# Substitutions in a minibinder against a mycobacterial NTF2 family protein

The starting design was a helical minibinder of 85 residues that could not be placed with confidence on its target, a nuclear transport factor 2 (NTF2) family protein from Mycobacterium. No binder here was made or assayed; all structures and outcomes were computed.

Target sequence: MPQTAADPPKSDEDQIREVLSGVVEAYNNADFNKYVSYFCPSERSGLGDVSQLRQNRSDTGRLSFDDISIDVTGDTAKVTATATVENEDEPDTQTVDFVKEDGRWMMLLFEDKCSA

Starting sequence: SYEELKRRLEEIEALIEDPKLRRFFRFFTFMGLFESLEEKKEFLKYYAEEARREGVRLKTSEERIEYFRKKMREFKRLREERERQ

Backbone model:
């Protein structure tokens, strides 16, 4: 039994920025368990395995995000960022959905529900 | 080798004429969504055949990306269903 109601000490935007920072760190270290933990449960079976992550990391070089724009609507958000990897010349600007479930923000890539 | 893998990836991506859709497809590759280059090829064939079969007219990059996302979900579900038989 929880002793208190949900307590959001940080803004939703700050929480999402921490997830983005964590994803980048996990990708760059090829830490598969940490990497997949930032994604909605519905996404995890589609993210390959540690071997694929190591190969992708080796192929791309280090990843970074810049120009982050976050648009929160309740328990969902649209996050736009410009991704740069060392081994590619062209930066890549993408918008990704985030969903908050059980007090936790997670990435929703191609599934239509975060699924809890 | 890395150079051979990159060349094959570029050949696959060249089949996507819309630059925004091409970058979107590459983004999912970096995120680990496809298990192999062969799966990427199979998906692109599925996508093209489904677009023809359904007679869709996709005028903007946003429409093409939304259709791509829909077909990607369908493709993976079909594969999972076959594997569970």
């Amino acid at each position: 039994m929880p002793q208190t109601a949900a307590d959001p000490p940080k803004s939703d935007e700050d929480q999402i920025r921490e997830v983005l920072s964590g994803v980048v760190e996990a990708y760059n270290n090829a830490d598969f368990n940490k990497y997949v933990s930032y994604f909605c449960p519905s996404e995890r079976s589609g993210l390959g395995d540690v071997s694929q992550l190591r190969q992708n990391r080796s192929d791309t070089g280090r990843l970074s995000f810049d120009d982050i724009s976050i648009d929160v609507t309740g328990d969902t958000a649209k996050v736009t960022a410009t991704a740069t990897v060392e081994n590619e010349d062209e930066p890549d600007t993408q918008t990704v959905d985030f969903v908050k479930e059980d007090g936790r923000w997670m990435m929703l890539l191609f599934e239509d529900k975060c699924s809890a | 080798s890395y150079e051979e893998l990159k060349r094959r990836l570029e050949e696959i991506e060249a089949l996507i004429e819309d630059p925004k859709l091409r970058r979107f497809f590459r983004f999912f590759t970096f995120m680990g969504l496809f298990e192999s280059l062969e799966e990427k090829k199979e998906f692109l064939k599925y996508y093209a055949e489904e677009a023809r079969r359904e007679g869709v007219r996709l005028k903007t990059s946003e429409e093409r990306i939304e259709y791509f996302r829909k077909k990607m979900r369908e493709f993976k579900r079909l594969r999972e269903e076959r594997e569970r038989q």

Every substitution was made in the binder, and each trial was compared with the incumbent, the best design up to that point.

## 1. p.Leu5Arg and p.Met72Leu

Without a reliable starting pose, the binder's Leu5 in helix 1 and Met72 in helix 4 had no assignable partners. Consider this pair of substitutions, which greatly improved predicted binding and gave a new incumbent.

Arg5 lay against target Gln55 and formed a salt bridge with Asp59, while Leu72 rested on target Phe110. Charge pairing and nonpolar contact plausibly anchored separate helices, though their shares could not be separated.

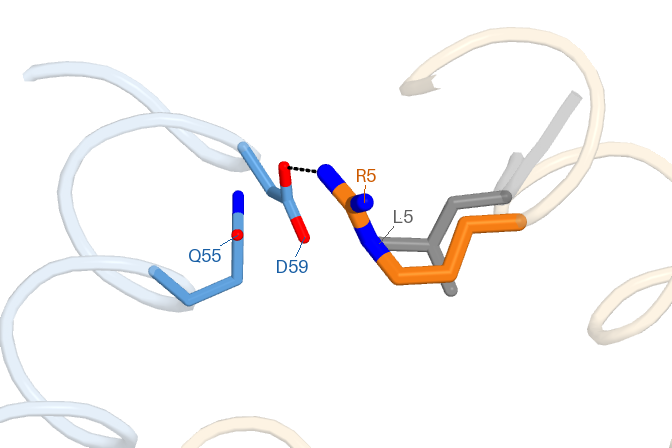
The p.Leu5Arg site with target Gln55 and Asp59, showing the old side chain in gray, the new in orange and target residues in blue. The close-ups each come from a single predicted structure, whose polar contacts are dashed; the text goes by what most predictions agree on, which may be fewer bonds.

## 2. p.Phe27Gln and p.Leu72Ala

Phe27 in helix 2 covered the target's strand residues Gln94 and Val96, and Leu72 met target Phe110. Given these substitutions, the model expected greatly diminished binding, and the incumbent stood.

The binder no longer had a dependable pose. Polar glutamine and short alanine probably offered too little nonpolar surface, but either could have been responsible.

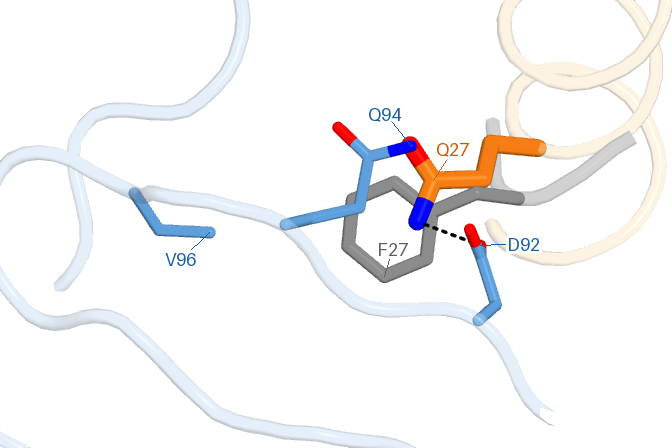
The p.Phe27Gln site with target Asp92, Gln94 and Val96.

## 3. p.Arg5Phe and p.Leu33Val

The binder was changed at Arg5, which engaged target Gln55 and Asp59, and at loop residue Leu33, which nestled against target Leu47, Leu109 and Phe110. What followed for predicted binding was impairment, so neither change was kept.

Phe5 touched Asp59 but could not pair with its charge, and the shorter Val33 reached only Phe110. Both losses may have mattered.

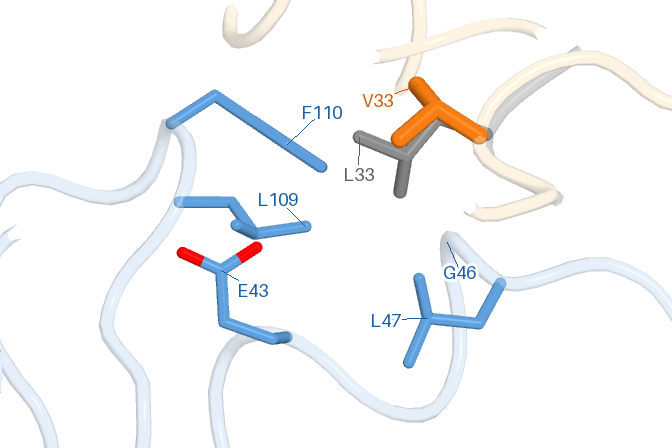
The p.Leu33Val site with target Leu47, Leu109 and Phe110.

## 4. p.Phe28Met and p.Arg77Tyr

Phe28 in helix 2 lay against target Leu109 and Phe110, and Arg77 in helix 4 formed a salt bridge with target Glu111. Placed in the incumbent, the substitutions seemed unfavorable to modelled binding and were dropped.

Met28 retained only Leu109, and Tyr77 found no lasting partner. Losing the charge pair was a plausible cost, although it was not isolated.

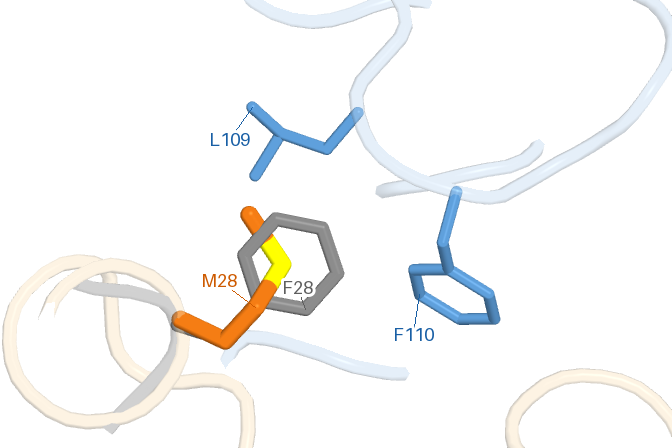
The p.Phe28Met site with target Leu109 and Phe110.

## 5. p.Arg23Tyr and p.Leu33His

Arg23 in helix 2 paired with target Glu90, hydrogen-bonded to the Pro91 backbone and touched Asp92. Leu33 occupied the target's patch of Leu47, Leu109 and Phe110. Consider this double substitution, which sharply worsened predicted binding and was discarded.

No reliable pose remained. Removing a positive charge beside acidic residues and putting a polar ring on a hydrophobic patch were both likely liabilities.

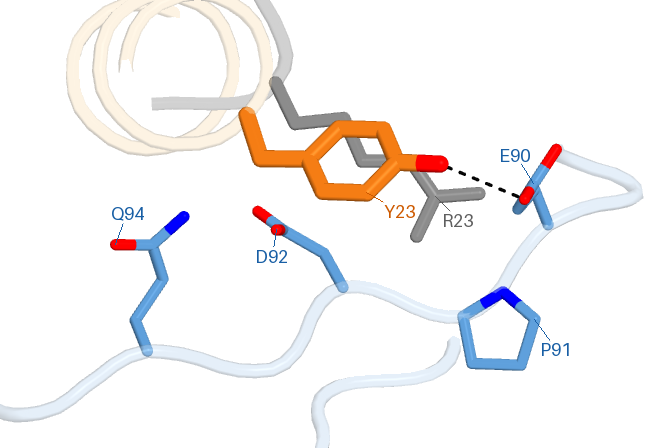
The p.Arg23Tyr site with target Glu90, Pro91 and Asp92.

## 6. p.Phe28Met and p.Phe34Tyr

Phe28 contacted target Leu109 and Phe110, whereas loop residue Phe34 only grazed target Gln52. Given both substitutions, the model expected diminished binding, and the incumbent stayed.

The new residues kept the same partners, but binder Leu33 lost target Leu109. A small packing shift was possible, though the contacts offered no clear explanation.

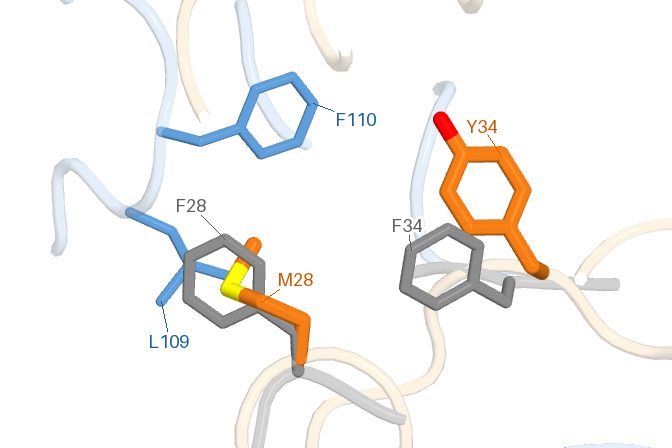
The p.Phe28Met and p.Phe34Tyr sites with target Leu109 and Phe110.

## 7. p.Tyr2Lys and p.Arg77Asn

The binder was changed at Tyr2 in helix 1, which leaned on target Asp59, and at Arg77, the partner of target Glu111. The predicted consequence was impaired binding, and the pair was set aside.

Lys2 hydrogen-bonded to the backbone of target Ser58, while Asn77 made no persistent contact. The new bond apparently did not repay the lost ring packing and salt bridge.

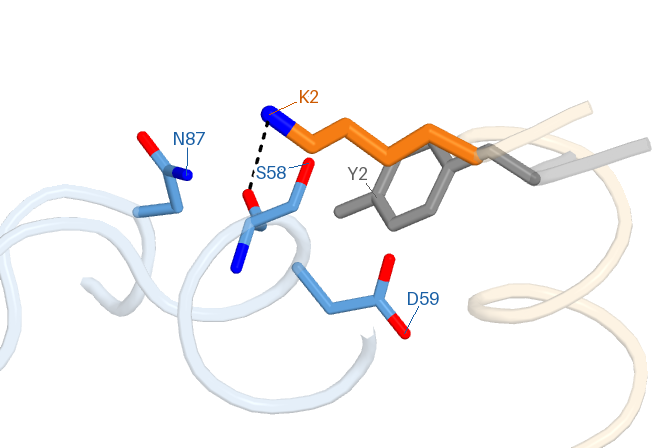
The p.Tyr2Lys site with target Ser58, Asp59 and Asn87.

## 8. p.Phe30Lys

Phe30 in helix 2 touched target Thr60 and hydrogen-bonded through its backbone to target Asn56. In the incumbent, lysine here seemed about inconsequential for predicted binding and was not retained.

Lys30 preserved both contacts and paired with target Glu88, while binder Arg23 lost its salt bridge to target Glu90. Gain and loss may have cancelled.

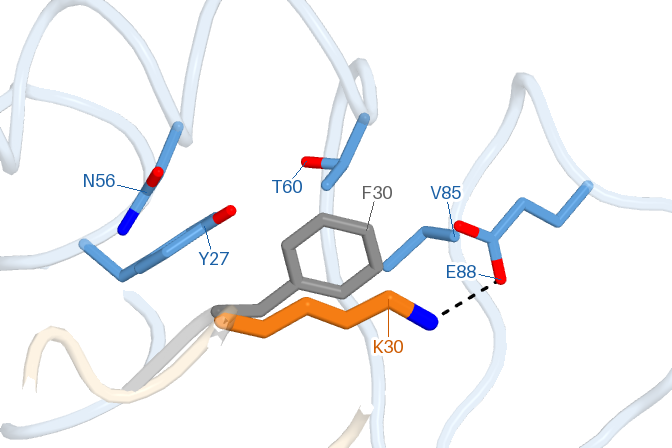
The p.Phe30Lys site with target Asn56, Thr60 and Glu88.

## 9. p.Phe24Val and p.Leu72Ala

Phe24 in helix 2 brushed target Gln94, and Leu72 sat against target Phe110. Consider these truncations, which greatly worsened computed binding and left the incumbent in place.

Val24 still brushed Gln94, but Ala72 fell out of steady contact, and contacts elsewhere rearranged. Both variants carrying Ala72 fared poorly, suggesting that this position needed more reach, though neither isolated it.

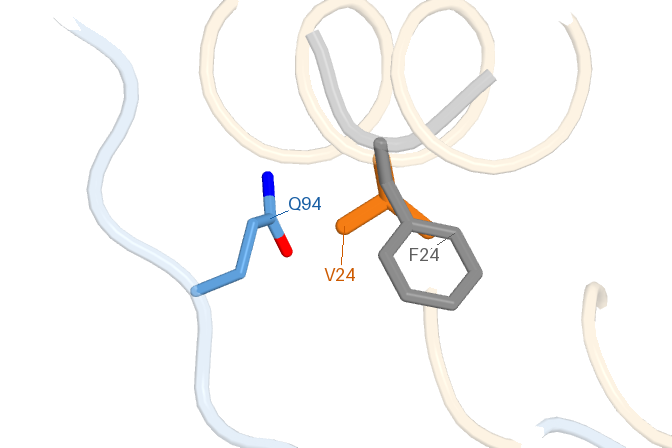
The p.Phe24Val site with target Gln94.

## 10. p.Arg73Tyr

Arg73 in helix 4 hydrogen-bonded to the backbone of target Phe110 and lay along Phe110, Glu111 and Asp112. Given tyrosine here, the model expected severely diminished binding, so arginine stayed.

This substitution alone left the pose uncertain. A rigid, neutral ring probably could not replace a flexible, positive hydrogen-bond donor beside this acidic loop.

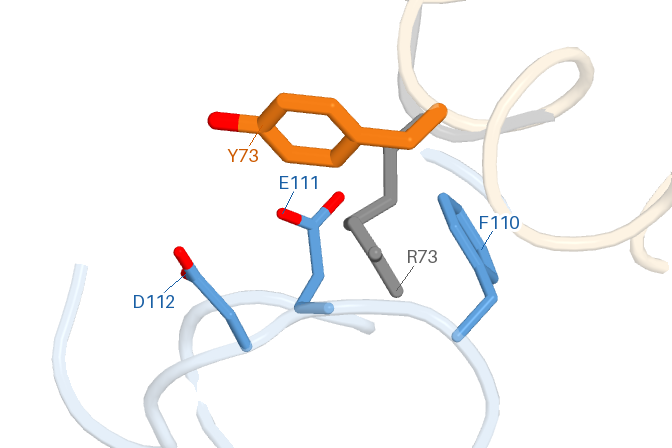
The p.Arg73Tyr site with target Phe110, Glu111 and Asp112.

## 11. p.Phe28Leu and p.Arg69Lys

The binder was changed at Phe28, which met target Leu109 and Phe110, and at Arg69 in helix 4, which touched Phe110 and hydrogen-bonded to the Leu109 backbone. What followed for predicted binding was enhancement, and both substitutions entered the incumbent.

Leu28 kept only Leu109 and Lys69 only Phe110, while binder Phe27 gained contact with Leu109. Smaller side chains may have let their neighbors settle better, but neither could be credited alone.

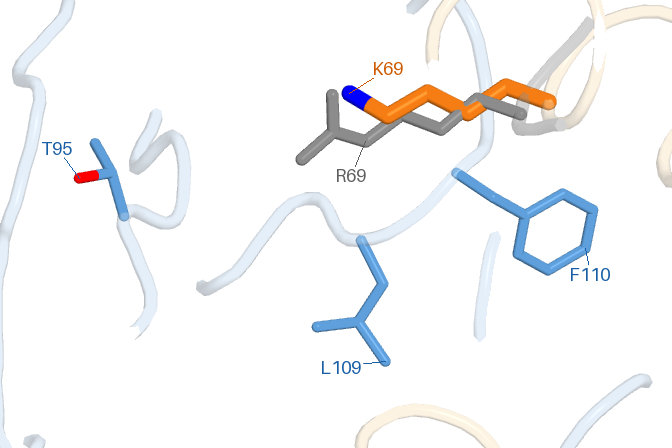
The p.Arg69Lys site with target Thr95, Leu109 and Phe110.

## 12. p.Phe30Glu

Phe30 now touched target Thr60 and Glu88, with its backbone still bonded to Asn56. Glutamate here seemed to matter little for modelled binding, and the incumbent was unchanged.

Glu30 kept the Asn56 and Thr60 contacts despite lying near the like charges of target Glu88 and Asp92. Tolerance of either charge suggested that the backbone bond mattered more than side-chain identity.

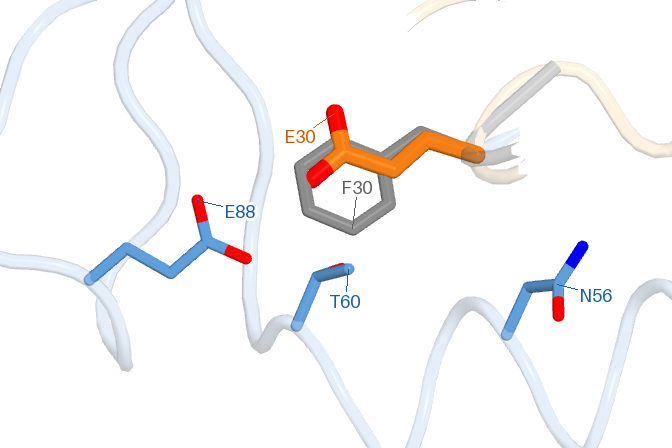
The p.Phe30Glu site with target Asn56, Thr60 and Glu88.

## 13. p.Gly32Tyr and p.Arg77His

Loop residue Gly32 skimmed target Gly46, Leu47, Gly48, Gln52 and Asn56, while Arg77 paired with target Glu111. Consider this combination, which made predicted binding much worse and was dropped.

Tyr32 pressed against target Gly46, Leu47 and Phe110, and His77 scarcely reached Glu111. Binder Leu33 shifted from target Gly46, Leu109 and Phe110 to Leu53 and Asn56. The added ring may have displaced it, compounding the lost salt bridge.

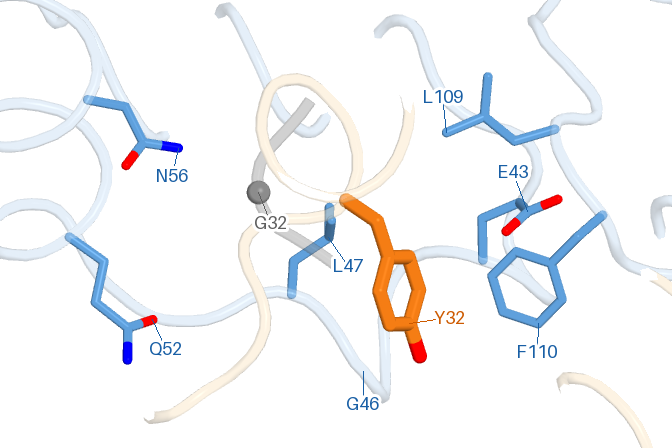
The p.Gly32Tyr site with target Gly46, Leu47 and Phe110.

## 14. p.Leu28Ala and p.Arg73Val

Leu28 touched target Leu109, and Arg73 held the target loop from Phe110 to Asp112. Given these shorter replacements, the model expected far weaker binding, and neither was kept.

Ala28 lost steady contact. Val73 touched Phe110 and Glu111 but lacked the backbone bond and the reach to Asp112. These losses probably outweighed a new backbone bond between binder Gly32 and target Gly48.

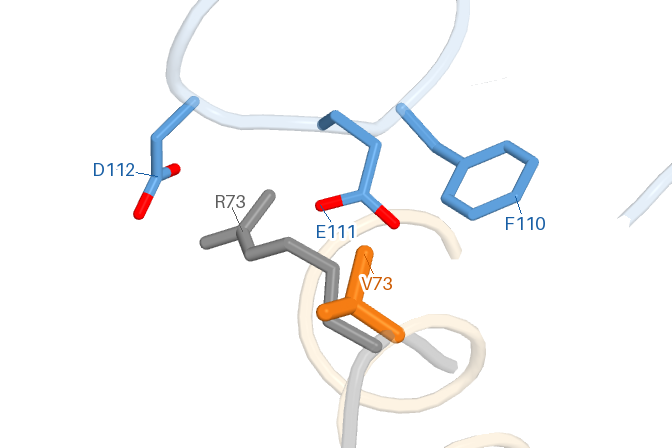
The p.Arg73Val site with target Phe110, Glu111 and Asp112.

## 15. p.Arg5Lys and p.Arg73Trp

The binder was changed at Arg5, paired with target Asp59, and at Arg73, bonded to the target's Phe110 backbone. A large impairment of predicted binding followed, and the incumbent held.

Lys5 preserved its salt bridge. Trp73 touched Phe110 and hydrogen-bonded to target Glu111 but lost Asp112 and the backbone bond, while binder Leu28 and Leu33 left target Leu109. The bulky indole was the likelier cause.

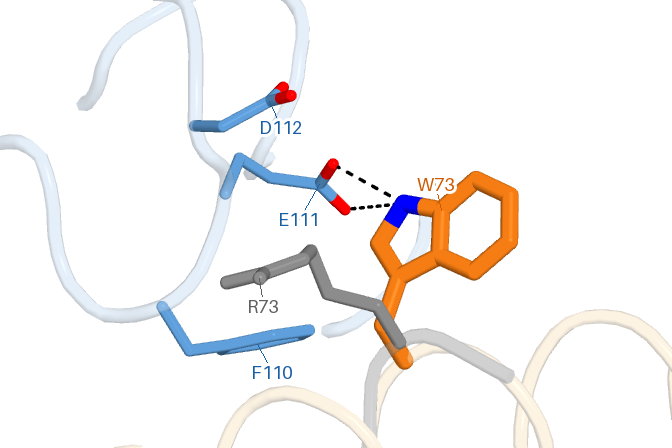
The p.Arg73Trp site with target Phe110, Glu111 and Asp112.

## 16. p.Leu72Arg and p.Arg77Met

Leu72 rested on target Phe110, and Arg77 paired with target Glu111. Placed in the incumbent, these substitutions seemed strongly unfavorable to computed binding and were discarded.

Arg72 still met Phe110, but Met77 had no stable partner. Despite some new contacts elsewhere, binder Phe27, Leu28 and Met31 all lost target Leu109, suggesting that changes in helix 4 had disturbed helix 2.

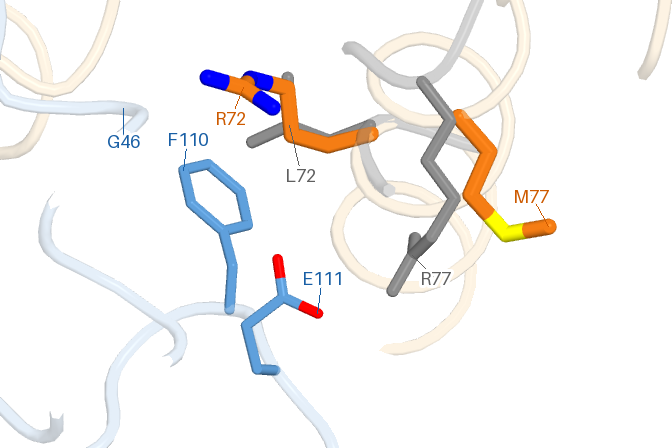
The p.Leu72Arg and p.Arg77Met sites with target Gly46, Phe110 and Glu111.

## 17. p.Phe34His and p.Arg73Lys

Phe34 lightly touched target Gln52, and Arg73 ran along the target's acidic loop. Consider these replacements, which greatly weakened predicted binding and were not carried forward.

His34 remained marginal. Lys73 formed a salt bridge with target Asp112 but lacked the Phe110 backbone bond, and binder Arg77 lost its pairing with target Glu111. Positive charge alone appeared insufficient at position 73, although His34 may have contributed.

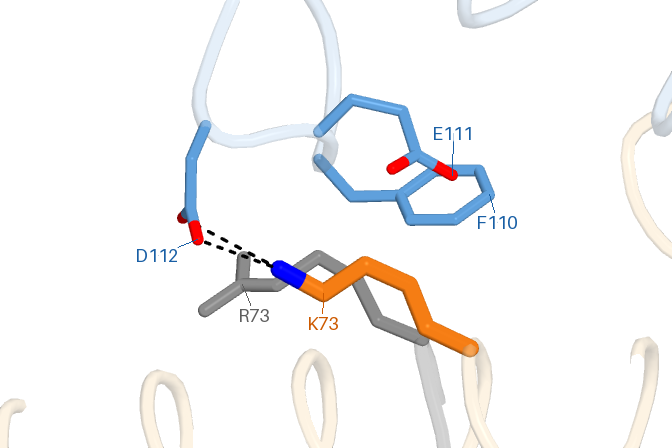
The p.Arg73Lys site with target Phe110, Glu111 and Asp112.

## 18. p.Met31Arg and p.Lys76Gln

Met31 in helix 2 lay against target Phe39 and Leu109, with its backbone bonded to Tyr35. Lys76 in helix 4 touched target Phe110. Given both substitutions, the model expected greatly diminished binding, and the incumbent remained.

The binder could not be placed reliably. Forcing a charge among nonpolar residues was a plausible cause, though the effect of Gln76 was not separated.

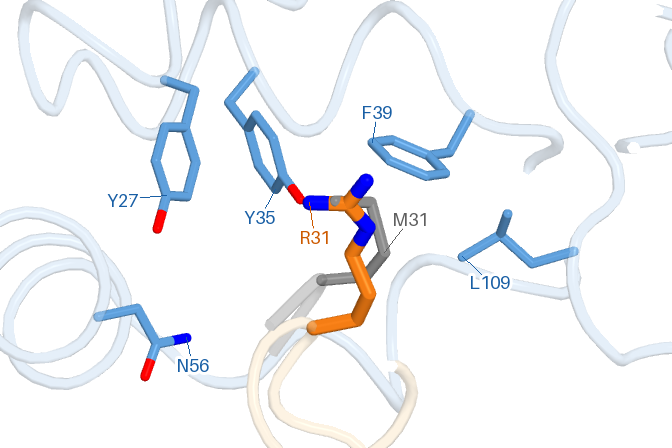
The p.Met31Arg site with target Tyr35, Phe39 and Leu109.

## 19. p.Leu9Arg

Leu9 in helix 1 made no consistent contact with the target. Arginine here seemed favorable to predicted binding, and the variant became the incumbent.

Arg9 formed a salt bridge with target Glu88, and binder Lys6 bonded to the backbone of target Asn87. These gains probably outweighed the approach of binder Glu10 to Glu88 and contacts lost by binder Tyr2 and Phe27.

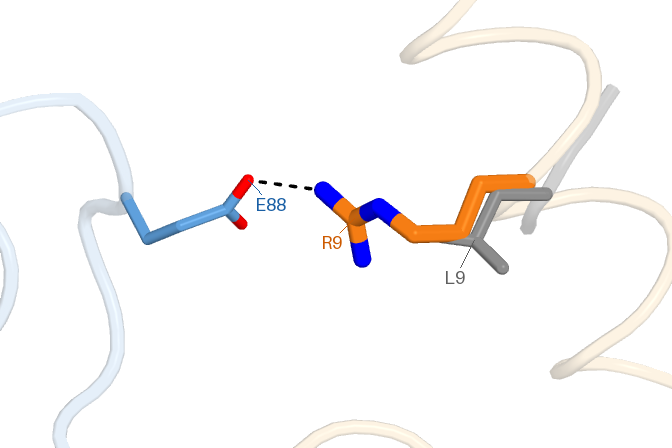
The p.Leu9Arg site with target Glu88.

## The final design and what the target wants

The best design came from trial 19 and carried p.Leu5Arg, p.Leu9Arg, p.Phe28Leu, p.Arg69Lys and p.Met72Leu. It ranked far above the start in predicted binding and had a confidently modelled interface.

Final sequence: SYEERKRRREEIEALIEDPKLRRFFRFLTFMGLFESLEEKKEFLKYYAEEARREGVRLKTSEERIEYFKKKLREFKRLREERERQ

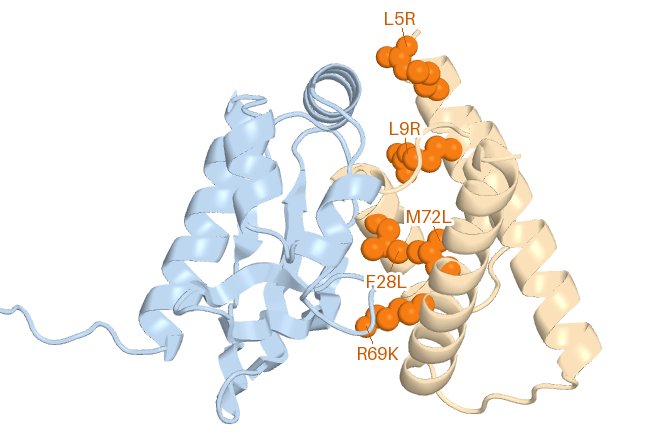
The final complex, with the target in pale blue, the binder in pale orange and side chains that differ from the start as orange spheres.

The predictions favored a nonpolar center, with binder Leu28, Met31, Leu33 and Leu72 gathered around target Leu109 and Phe110, and binder Phe27 on target Gln94 and Val96. Around it they favored long, positive side chains, with binder Arg5, Arg9 and Arg23 facing target Asp59, Glu88 and Glu90, respectively. The clearest preference was for arginine at binder position 73, where no replacement reproduced the bond to the target's Phe110 backbone. Binder position 30 accepted an aromatic ring or either charge.

Judging mostly from paired substitutions, the predictions argued against alanine or polar residues in the nonpolar center and against bulk at binder Gly32. They also disfavored every variant lacking Arg77, although its salt bridge was not among the final contacts. Overall, they favored a snug hydrophobic fit ringed by arginines that reached the target's acidic residues.